Reshaping an antibody interface against a putative pre-16S rRNA nuclease

A binder at this site has to cover exposed hydrophobic side chains while accommodating the charged groups among them, which are costly to bury without a partner. The surface is built from strands, loops and helices, and belongs to a putative pre-16S rRNA nuclease from Bacteroidota. All structures and outcomes here are computed rather than measured, so read every effect on binding as a prediction.

The target, possibly one domain of the full protein: MGIWLGLDVGAVRTGLAESDPTHSMAFPVGTHRTAEILLYLTSHYREADLAGLVLGLPKDLMGRETEGSQHARTLGEKIHSLWPSLPLHWMDERYTSKMAAQAAHSAGAKSRVKKDKGMLDAASACLILDSFLTQKNRP

The starting antibody Fv: VH: QVQLVQSGAEVKKPGASVKVSCKAFGYTFTKNNVHWVRQAPGQGLEWVGWIQPLFGKTNYAQKFQGRVTMTRDTSISTAYMELSRLRSDDTAVYYCARGDLRLMRFDIWGQGTMVTVSS VL: DIQMTQSPSSVSASVGDRVTIACRASESVGKYVNWYQQRPGKAPQLLIYAASTLQSGVPSRFSGSGSGTDFTLTINSLQPEDFATYYCQQVGSQPVTFGGGTKLEIK

Computed backbone of the complex, before any changes:
């Protein structure tokens, strides 16, 4: 069985996370420009090596989809056209960036978080994927 | 150049606590897990747990639940393992190791920290 | 928990010999078995990961094979520096577990 990918899709930048092969935990990979993420995925992964993708859906405080959600859905459609057998899941990512920054701050990484927007995006992707894996692995 | 450097040996009495540090050099600390493995004198390797440095998420072997706490400080790329209510059978060398989750291997190990628990 | 049963517990061999060490998992772990060498007084060092992939910098006389539950480490043309204890490790299921070790003594 392959690995899961987690994506925090923004207008400009997309955060990327991977699962371990046993689907137990997520780890951050990096941040890429949203316009280039599909090329990155096809250059670094084969469909046969993936179990699925999890994309965050940015929503407002009322739970409504935003223009940011459209970037995620557009990317999801492109991925489905490319890899039609690959499972795609969406996760509500409200407050995910704040939660990732809070976690990094609690760990004493405050100055790195302030100076590395890519770390925040990758951390958000990791949180999205970890939340999915936790839900998937419940007895 | 990639290495893990651990704190020095410790001698403790039963009932005390010990906190071992593991400082990472030469790689992005938050992209890999840190595992802790111990080895009692003349014995095999025993997994204690892991910490994910980015979020501080931990997973402990059942044997150590309630006695071990793993933490980290990402600003100095350092992981910590604290073991409380020490017993004589906790006497061991404690290793940290980098867990490469992509390749599922412990490719870099610290030099080990001897913890001796005696009356 | 997946138990890793390693055999033999010790072996004596001469320089130039071929040595094979076996490791059996209580349940399938796919190819997620690693092998480590530990010299006296030193930390373990990774030799093999993913059952058969040689770690960078490890001599080609070391090889690994297996999948599922049965795994082997083979040392071709044993050298004096190969005197050590060898451990298998599964990482296919949490928690991570190690075999009991095989002490290799050179005659």
């Amino acid at each position: 069985m392959g690995i899961w990918l987690g994506l925090d899709v923004g207008a400009v930048r997309t955060g990327l996370a991977e699962s371990d092969p046993t689907h137990s935990m997520a780890f951050p990979v990096g941040t890429h420009r949203t316009a280039e993420i599909l090329l990155y995925l096809t250059s670094h992964y084969r469909e046969a090596d993936l179990a699925g993708l999890v994309l965050g859906l940015p929503k407002d405080l009322m739970g409504r989809e935003t223009e940011g959600s459209q970037h995620a859905r557009t990317l999801g459609e492109k991925i489905h056209s490319l890899w039609p057998s690959l499972p795609l899941h969406w996760m509500d990512e409200r407050y995910t960036s704040k939660m990732a920054a809070q976690a990094a701050h609690s760990a004493g990484a405050k100055s790195r978080v302030k100076k590395d927007k890519g770390m925040l995006d990758a951390a958000s992707a990791c949180l999205i994927l970890d939340s999915f894996l936790t839900q998937k692995n419940r007895p | 150049q990639v290495q893990l450097v651990q704190s020095g040996a410790e001698v403790k009495k039963p009932g005390a606590s010990v906190k071992v540090s593991c400082k990472a050099f030469g790689y992005t600390f938050t992209k890999n897990n840190v595992h802790w493995v111990r080895q009692a004198p003349g014995q095999g390797l025993e997994w204690v747990g892991w910490i994910q440095p980015l979020f501080g998420k931990t997973n402990y072997a059942q044997k150590f639940q309630g006695r071990v706490t793993m933490t980290r400080d990402t600003s100095i790329s350092t992981a910590y393992m604290e073991l409380s209510r020490l017993r004589s059978d906790d006497t061991a060398v404690y290793y940290c190791a980098r867990g490469d989750l992509r390749l599922m291997r412990f490719d870099i190990w610290g030099q080990g920290t001897m913890v001796t628990v005696s009356s | 928990d997946i138990q890793m049963t390693q055999s033999p517990s010790s072996v004596s061999a001469s320089v130039g010999d071929r040595v094979t060490i076996a490791c059996r998992a209580s349940e399938s772990v796919g190819k997620y078995v690693n092998w480590y060498q530990q010299r006296p007084g030193k930390a373990p060092q990774l030799l093999i990961y993913a059952a058969s992939t040689l770690q960078s910098g490890v001599p080609s006389r070391f090889s690994g094979s297996g999948s599922g539950t049965d795994f082997t480490l083979t040392i071709n043309s044993l050298q004096p520096e190969d005197f050590a204890t060898y451990y298998c490790q599964q990482v296919g299921s949490q928690p991570v577990t190690f075999g009991g070790g095989t002490k290799l003594e050179i005659k």

Numbering runs sequentially along each chain and follows no antibody scheme. Binder residues carry the label VH or VL. Each mutant is made from the best design so far, called the parent, and compared with it.

At the start, CDR-H3 lies against the target's strand and loop surface, where VH L101 contacts D20, M25 and F27, and VH R102 forms a salt bridge with E18. CDR-H2 reaches the target's helices, placing VH F55 against A103, C126 and L127. CDR-H1 meets target P28 and V29, and CDR-L1 touches target P21.

1. Against the target, VH L101W makes for an essentially unchanged binder in the prediction. The CDR-H3 leucine rests on target D20, M25 and F27, whereas tryptophan rests on E18, S19 and F27. The neighbouring VH R102 also loses its contact with target F27. The larger ring seems to trade one set of contacts for another without net gain, and the starting design remains the parent.

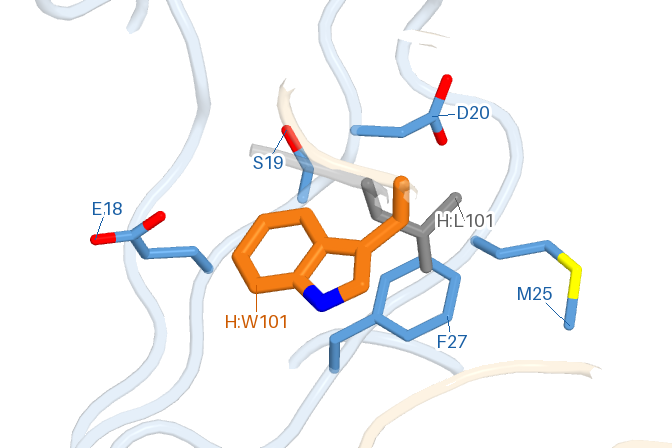
VH L101W, with the old side chain in gray, the new one in orange, and target E18, S19, D20, M25 and F27 in blue. These views use one predicted model apiece and draw its polar contacts as dashes; the text goes by what most predictions agree on, which may be fewer bonds.

2. For VH R105K with VL Y32F/Q94T, the predicted consequence is that binding worsens. Neither side chain at VH 105 holds a steady target contact, and either ring at VL 32 meets target P21. In CDR-L3, VL Q94 grazes target S24 and M25, while threonine sits against T22. The pose shifts: VH N33 and VH W50 gain contact with target F27, but VH R102 loses it, and VH L101 leaves target M25. Disturbed CDR-H3 packing may be the cost, though no single replacement can be blamed. The parent is kept.

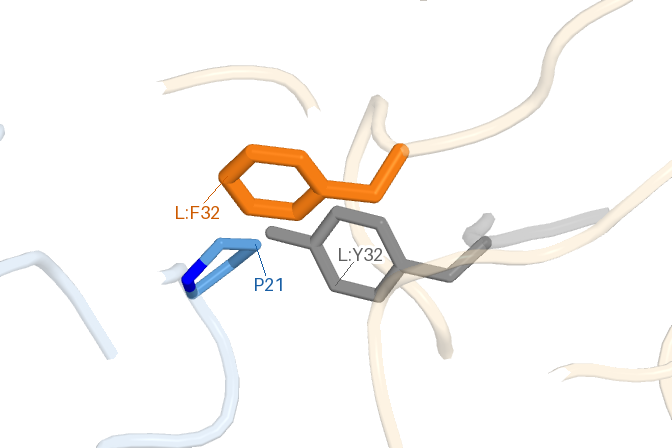
VL Y32F beside target P21.

3. The single replacement VL Y32F is classed as affinity-enhancing by prediction. This CDR-L1 tyrosine contacts target P21, and phenylalanine extends that contact to T22. Removing the hydroxyl plausibly lets the ring settle more fully against the target loop in this background. A useful replacement can thus be hidden in an unfavorable combination, as it is in the previous mutant. This design becomes the parent.

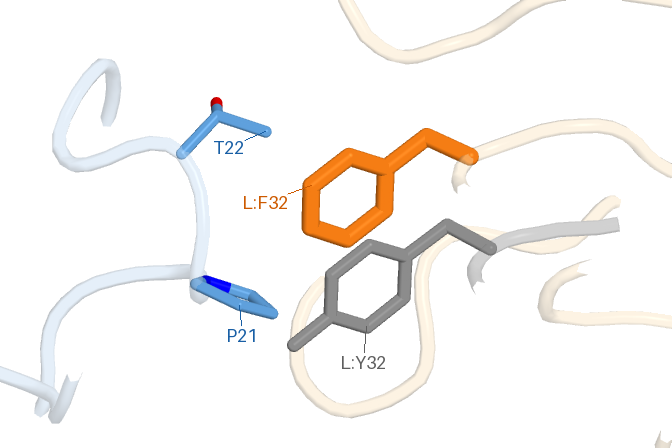
VL Y32F with target P21 and T22.

4. The mutant combining VH T30I and VL G30K is expected to bind more tightly than the parent. In CDR-H1, VH T30 only brushes target P28, whereas isoleucine packs against the helical residue M119, a good nonpolar match. VH Q52 also gains a hydrogen bond to the backbone of target A26. VL 30, in CDR-L1, has no lasting target contact before or after. The isoleucine offers the more visible explanation, but the two replacements are not tested apart, and both are carried forward.

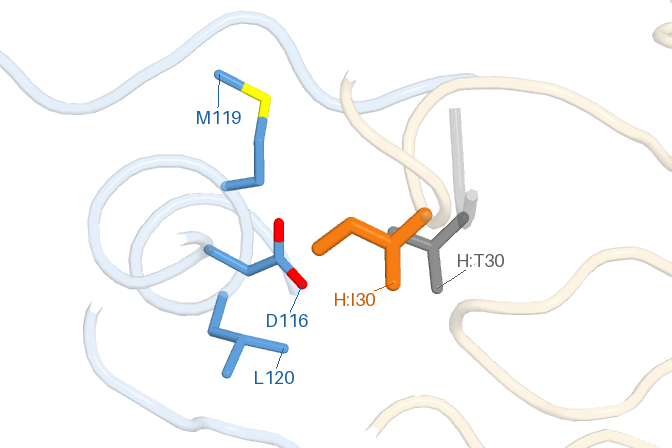
VH T30I with target D116, M119 and L120.

5. With VH K31L installed, the Fv is predicted to be an inferior binder. In this parent the CDR-H1 lysine lightly touches target F27 and P28, while leucine packs against P28 and M119. That looks like a gain, so the contacts do not explain the result. Losing a positive charge near acidic target residues is one possible cost. The lysine stays.

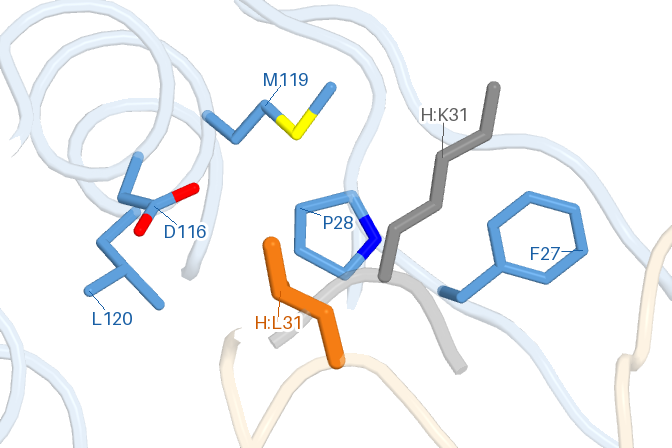
VH K31L among target F27, P28, D116, M119 and L120.

6. VH W50V/R102K with VL V91H makes for a far worse predicted binder. In the parent, VH W50 of CDR-H2 covers target M25, VH R102 pairs with target E18 and leans on F27, and VL V91 of CDR-L3 skims target T22. The mutant cannot be placed reliably, so its contacts are unknown. Valine removes a broad aromatic surface, lysine keeps the charge but lacks arginine's flat guanidinium group, and histidine adds bulk and polarity. Any of these could contribute, and none is kept.

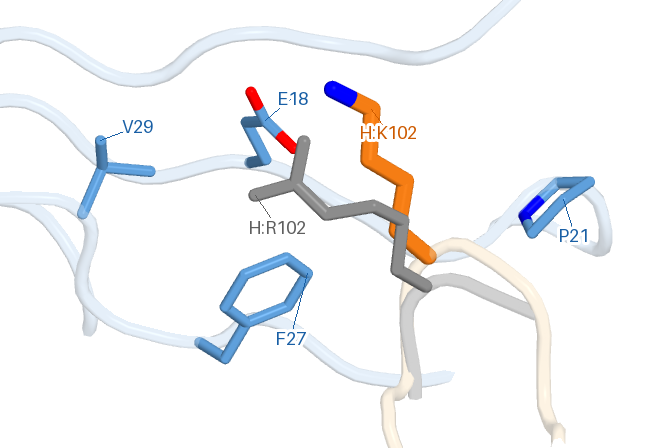
VH R102K with target E18, P21, F27 and V29.

7. With VH F29N/R102Y and VL F32L, computed binding worsens sharply. No trustworthy pose emerges, leaving only the parent's contacts to reason from. Tyrosine at VH 102 cannot form the salt bridge to target E18, and leucine at VL 32 removes the ring that lies on target P21 and T22. VH F29 makes no steady target contact, but a phenylalanine here commonly supports CDR-H1 from within. These possible costs cannot be separated, and the parent stands.

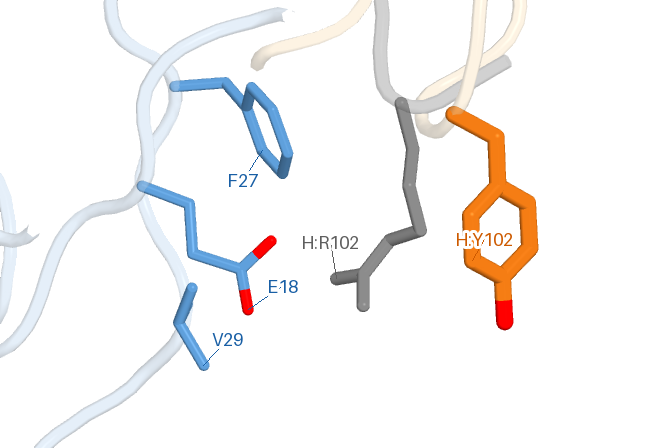
VH R102Y laid onto the parent's pose, with target E18, F27 and V29.

8. VL V91T/Q94T is classed as strongly affinity-reducing in the prediction. Both positions lie in CDR-L3 at the fringe of the interface, VL V91 just reaching target T22 and VL Q94 just reaching target S24 and M25. Such faint contacts do not account for so large a loss, and the mutant gives no dependable pose. The residues may help shape their loop or support CDR-H3. Both replacements are dropped.

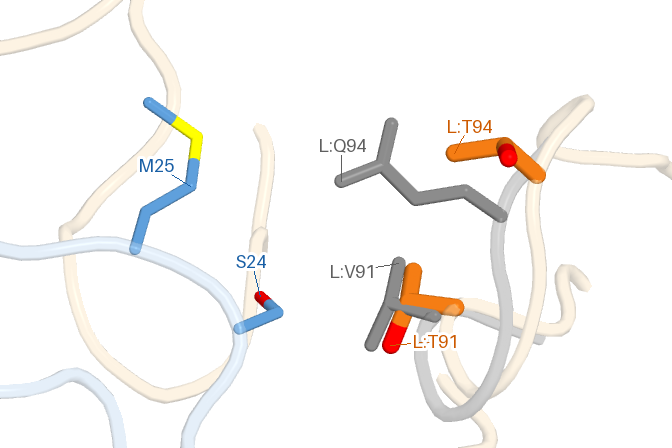
VL V91T/Q94T laid onto the parent's pose, with target S24 and M25.

9. The VL F32Y mutant is expected to bind about as well as the parent. The restored tyrosine contacts target P21 and T22, just as phenylalanine does, although in the starting design it reaches only P21. The earlier advantage of phenylalanine therefore seems to depend on the background, and may reflect how the ring is seated more than any intolerance of the hydroxyl. The parent retains VL F32.

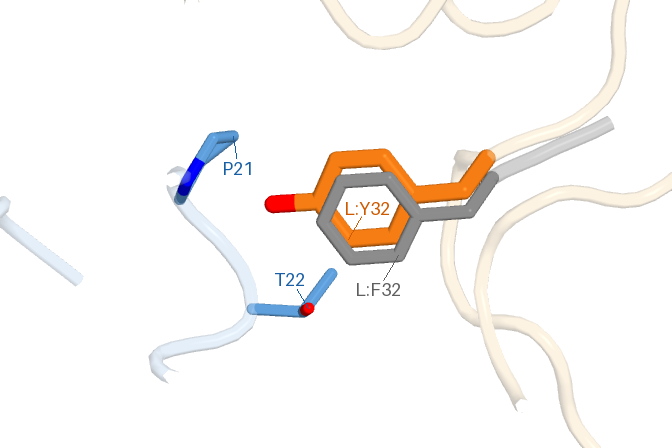
VL F32Y with target P21 and T22.

10. With VH I30V/N33W/F55Y installed, the Fv is modelled as a greatly inferior binder. In the parent, VH I30 meets target M119, VH N33 of CDR-H1 meets target M25, and VH F55 covers target A103, C126 and L127. The mutant's placement is too uncertain to assign contacts. Valine shortens a packing side chain, tryptophan may crowd the interface, and tyrosine brings a hydroxyl to a nonpolar patch. Which matters most is unresolved, and the parent is unchanged.

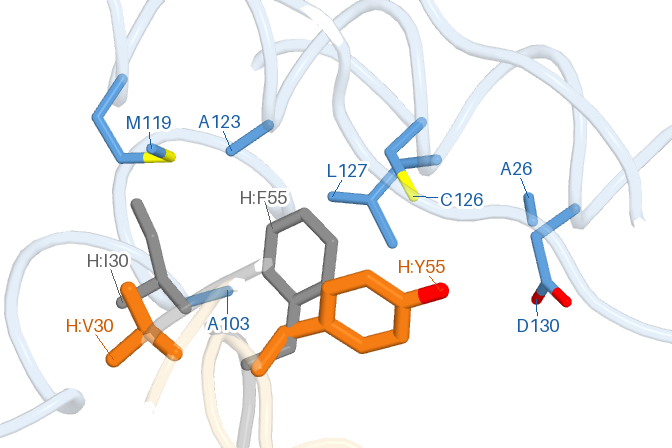
VH I30V/F55Y with target A103, M119, A123, C126, L127 and D130.

11. Against the target, VH I30T/L101H makes for a worse binder by prediction. Threonine at VH 30 touches target A107 in place of M119. Histidine at VH 101 keeps target F27 and hydrogen-bonds to E18, but gives up leucine's packing on D20 and M25. The pose moves, drawing VH W50 and VH Q52 onto target F27 while VH L54 leaves target A123 and C126. The new interactions apparently fail to repay the lost packing, and neither replacement is retained.

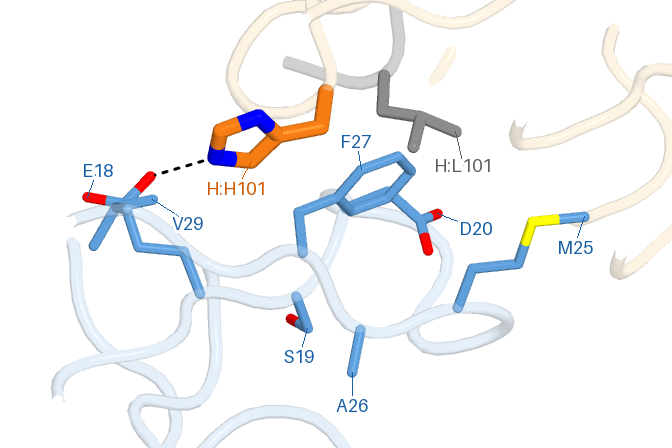
VH L101H with target residues including E18, D20, M25 and F27.

12. For VH F55V, the prediction is that binding holds. Valine keeps target C126 and L127 and contacts A123 in place of A103. Its neighbours adjust: VH L54 exchanges target C126 for V113, VH K57 packs against target D130, and framework VH R72 hydrogen-bonds to the backbone of target A103. Meanwhile VH Q52 loses its hold on target M25 and A26. Gains and losses seem to balance, suggesting that this patch does not require an aromatic ring. VH F55 remains in the parent.

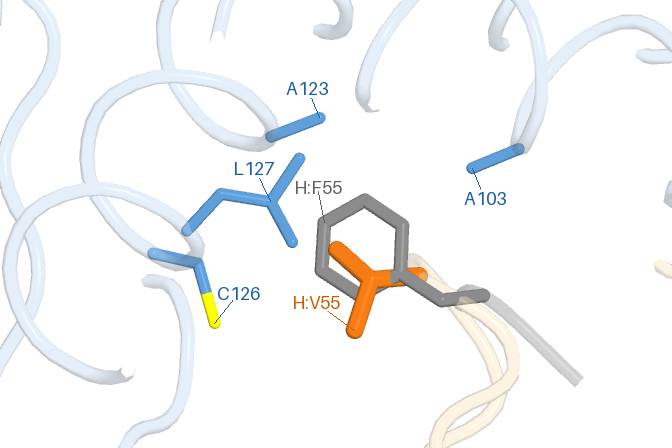
VH F55V with target A103, A123, C126 and L127.

13. VH R102L is predicted to be strongly affinity-reducing. Arginine supplies both a salt bridge to target E18 and packing against F27. Leucine could offer only the packing, and the mutant finds no convincing pose. This replacement isolates the position, and the large losses in the combinations containing lysine or tyrosine are consistent with it. Arginine's charge, reach and flat end group probably suit this spot together, and it stays.

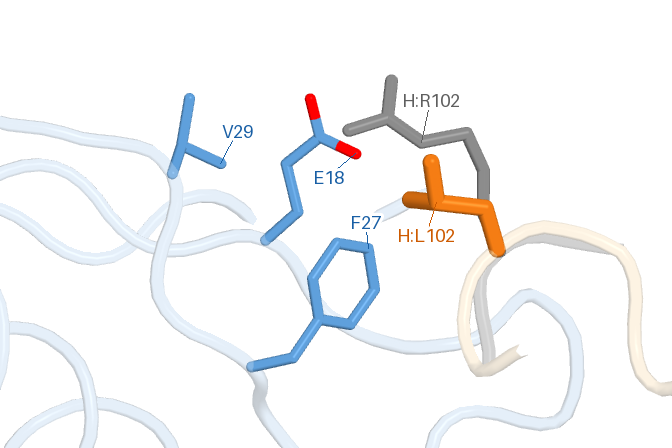
VH R102L laid onto the parent's pose, with target E18, F27 and V29.

14. The VH T28D/N33L/L101W mutant is expected to bind more tightly than the parent. In CDR-H1, VH T28 hardly reaches target M119, whereas aspartate forms a salt bridge with target R112. Leucine at VH 33 keeps target M25 and adds F27, matching nonpolar surfaces. Tryptophan at VH 101 leaves target M25, retains D20 and F27, and hydrogen-bonds to E18. Elsewhere VH L54 loses target C126 and VH R102 loses target F27. Since VH L101W alone is neutral in the starting design, the gain may come from its companions or from their cooperation with it. All three are carried forward.

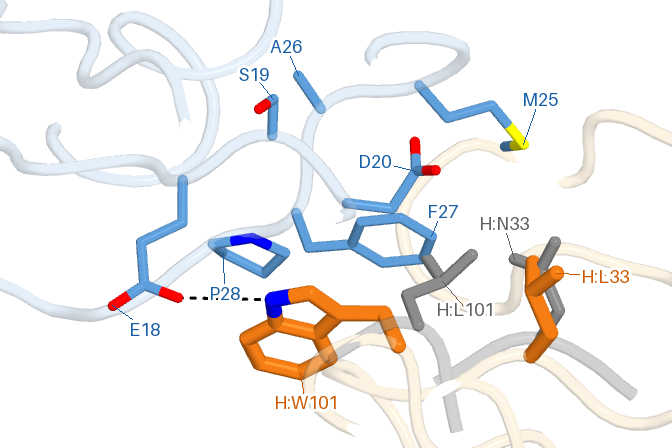
VH N33L/L101W with target E18, S19, D20, M25, A26, F27 and P28.

This last mutant is the best design overall and is predicted to bind far better than the start. It carries VH T28D/T30I/N33L/L101W and VL G30K/Y32F.

The final Fv: VH: QVQLVQSGAEVKKPGASVKVSCKAFGYDFIKNLVHWVRQAPGQGLEWVGWIQPLFGKTNYAQKFQGRVTMTRDTSISTAYMELSRLRSDDTAVYYCARGDWRLMRFDIWGQGTMVTVSS VL: DIQMTQSPSSVSASVGDRVTIACRASESVKKFVNWYQQRPGKAPQLLIYAASTLQSGVPSRFSGSGSGTDFTLTINSLQPEDFATYYCQQVGSQPVTFGGGTKLEIK

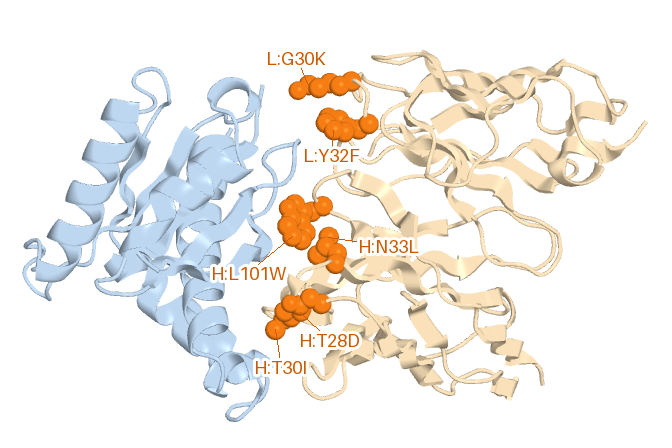
The whole final complex, with the target in pale blue, the binder in pale orange, and side chains that differ from the start as orange spheres.

The predictions favor a binder with a nonpolar centre and matched charges around it. The clearest preference is for arginine at VH 102, opposite target E18. Beside it, VH L33, VH W50 and a large hydrophobic residue at VH 101 cover target M25 and F27, while VH Q52 and VH K31 hydrogen-bond to the target backbone. Toward the helices, the favored design places VH I30 on target M119 and VH D28 against target R112, although neither is tested alone. VH L54 and a nonpolar residue at VH 55, either phenylalanine or valine, cover the patch around target A123 and L127. The target loop around P21 takes VH M104 and an aromatic ring at VL 32.

The predictions argue against putting leucine in place of VH R102 or VH K31. With less certainty about the individual replacements, they also disfavor combinations that alter VL V91 or VL Q94, shrink VH W50, or put a bulky ring at VH 33. An added contact is favored only when the interface as a whole benefits from it.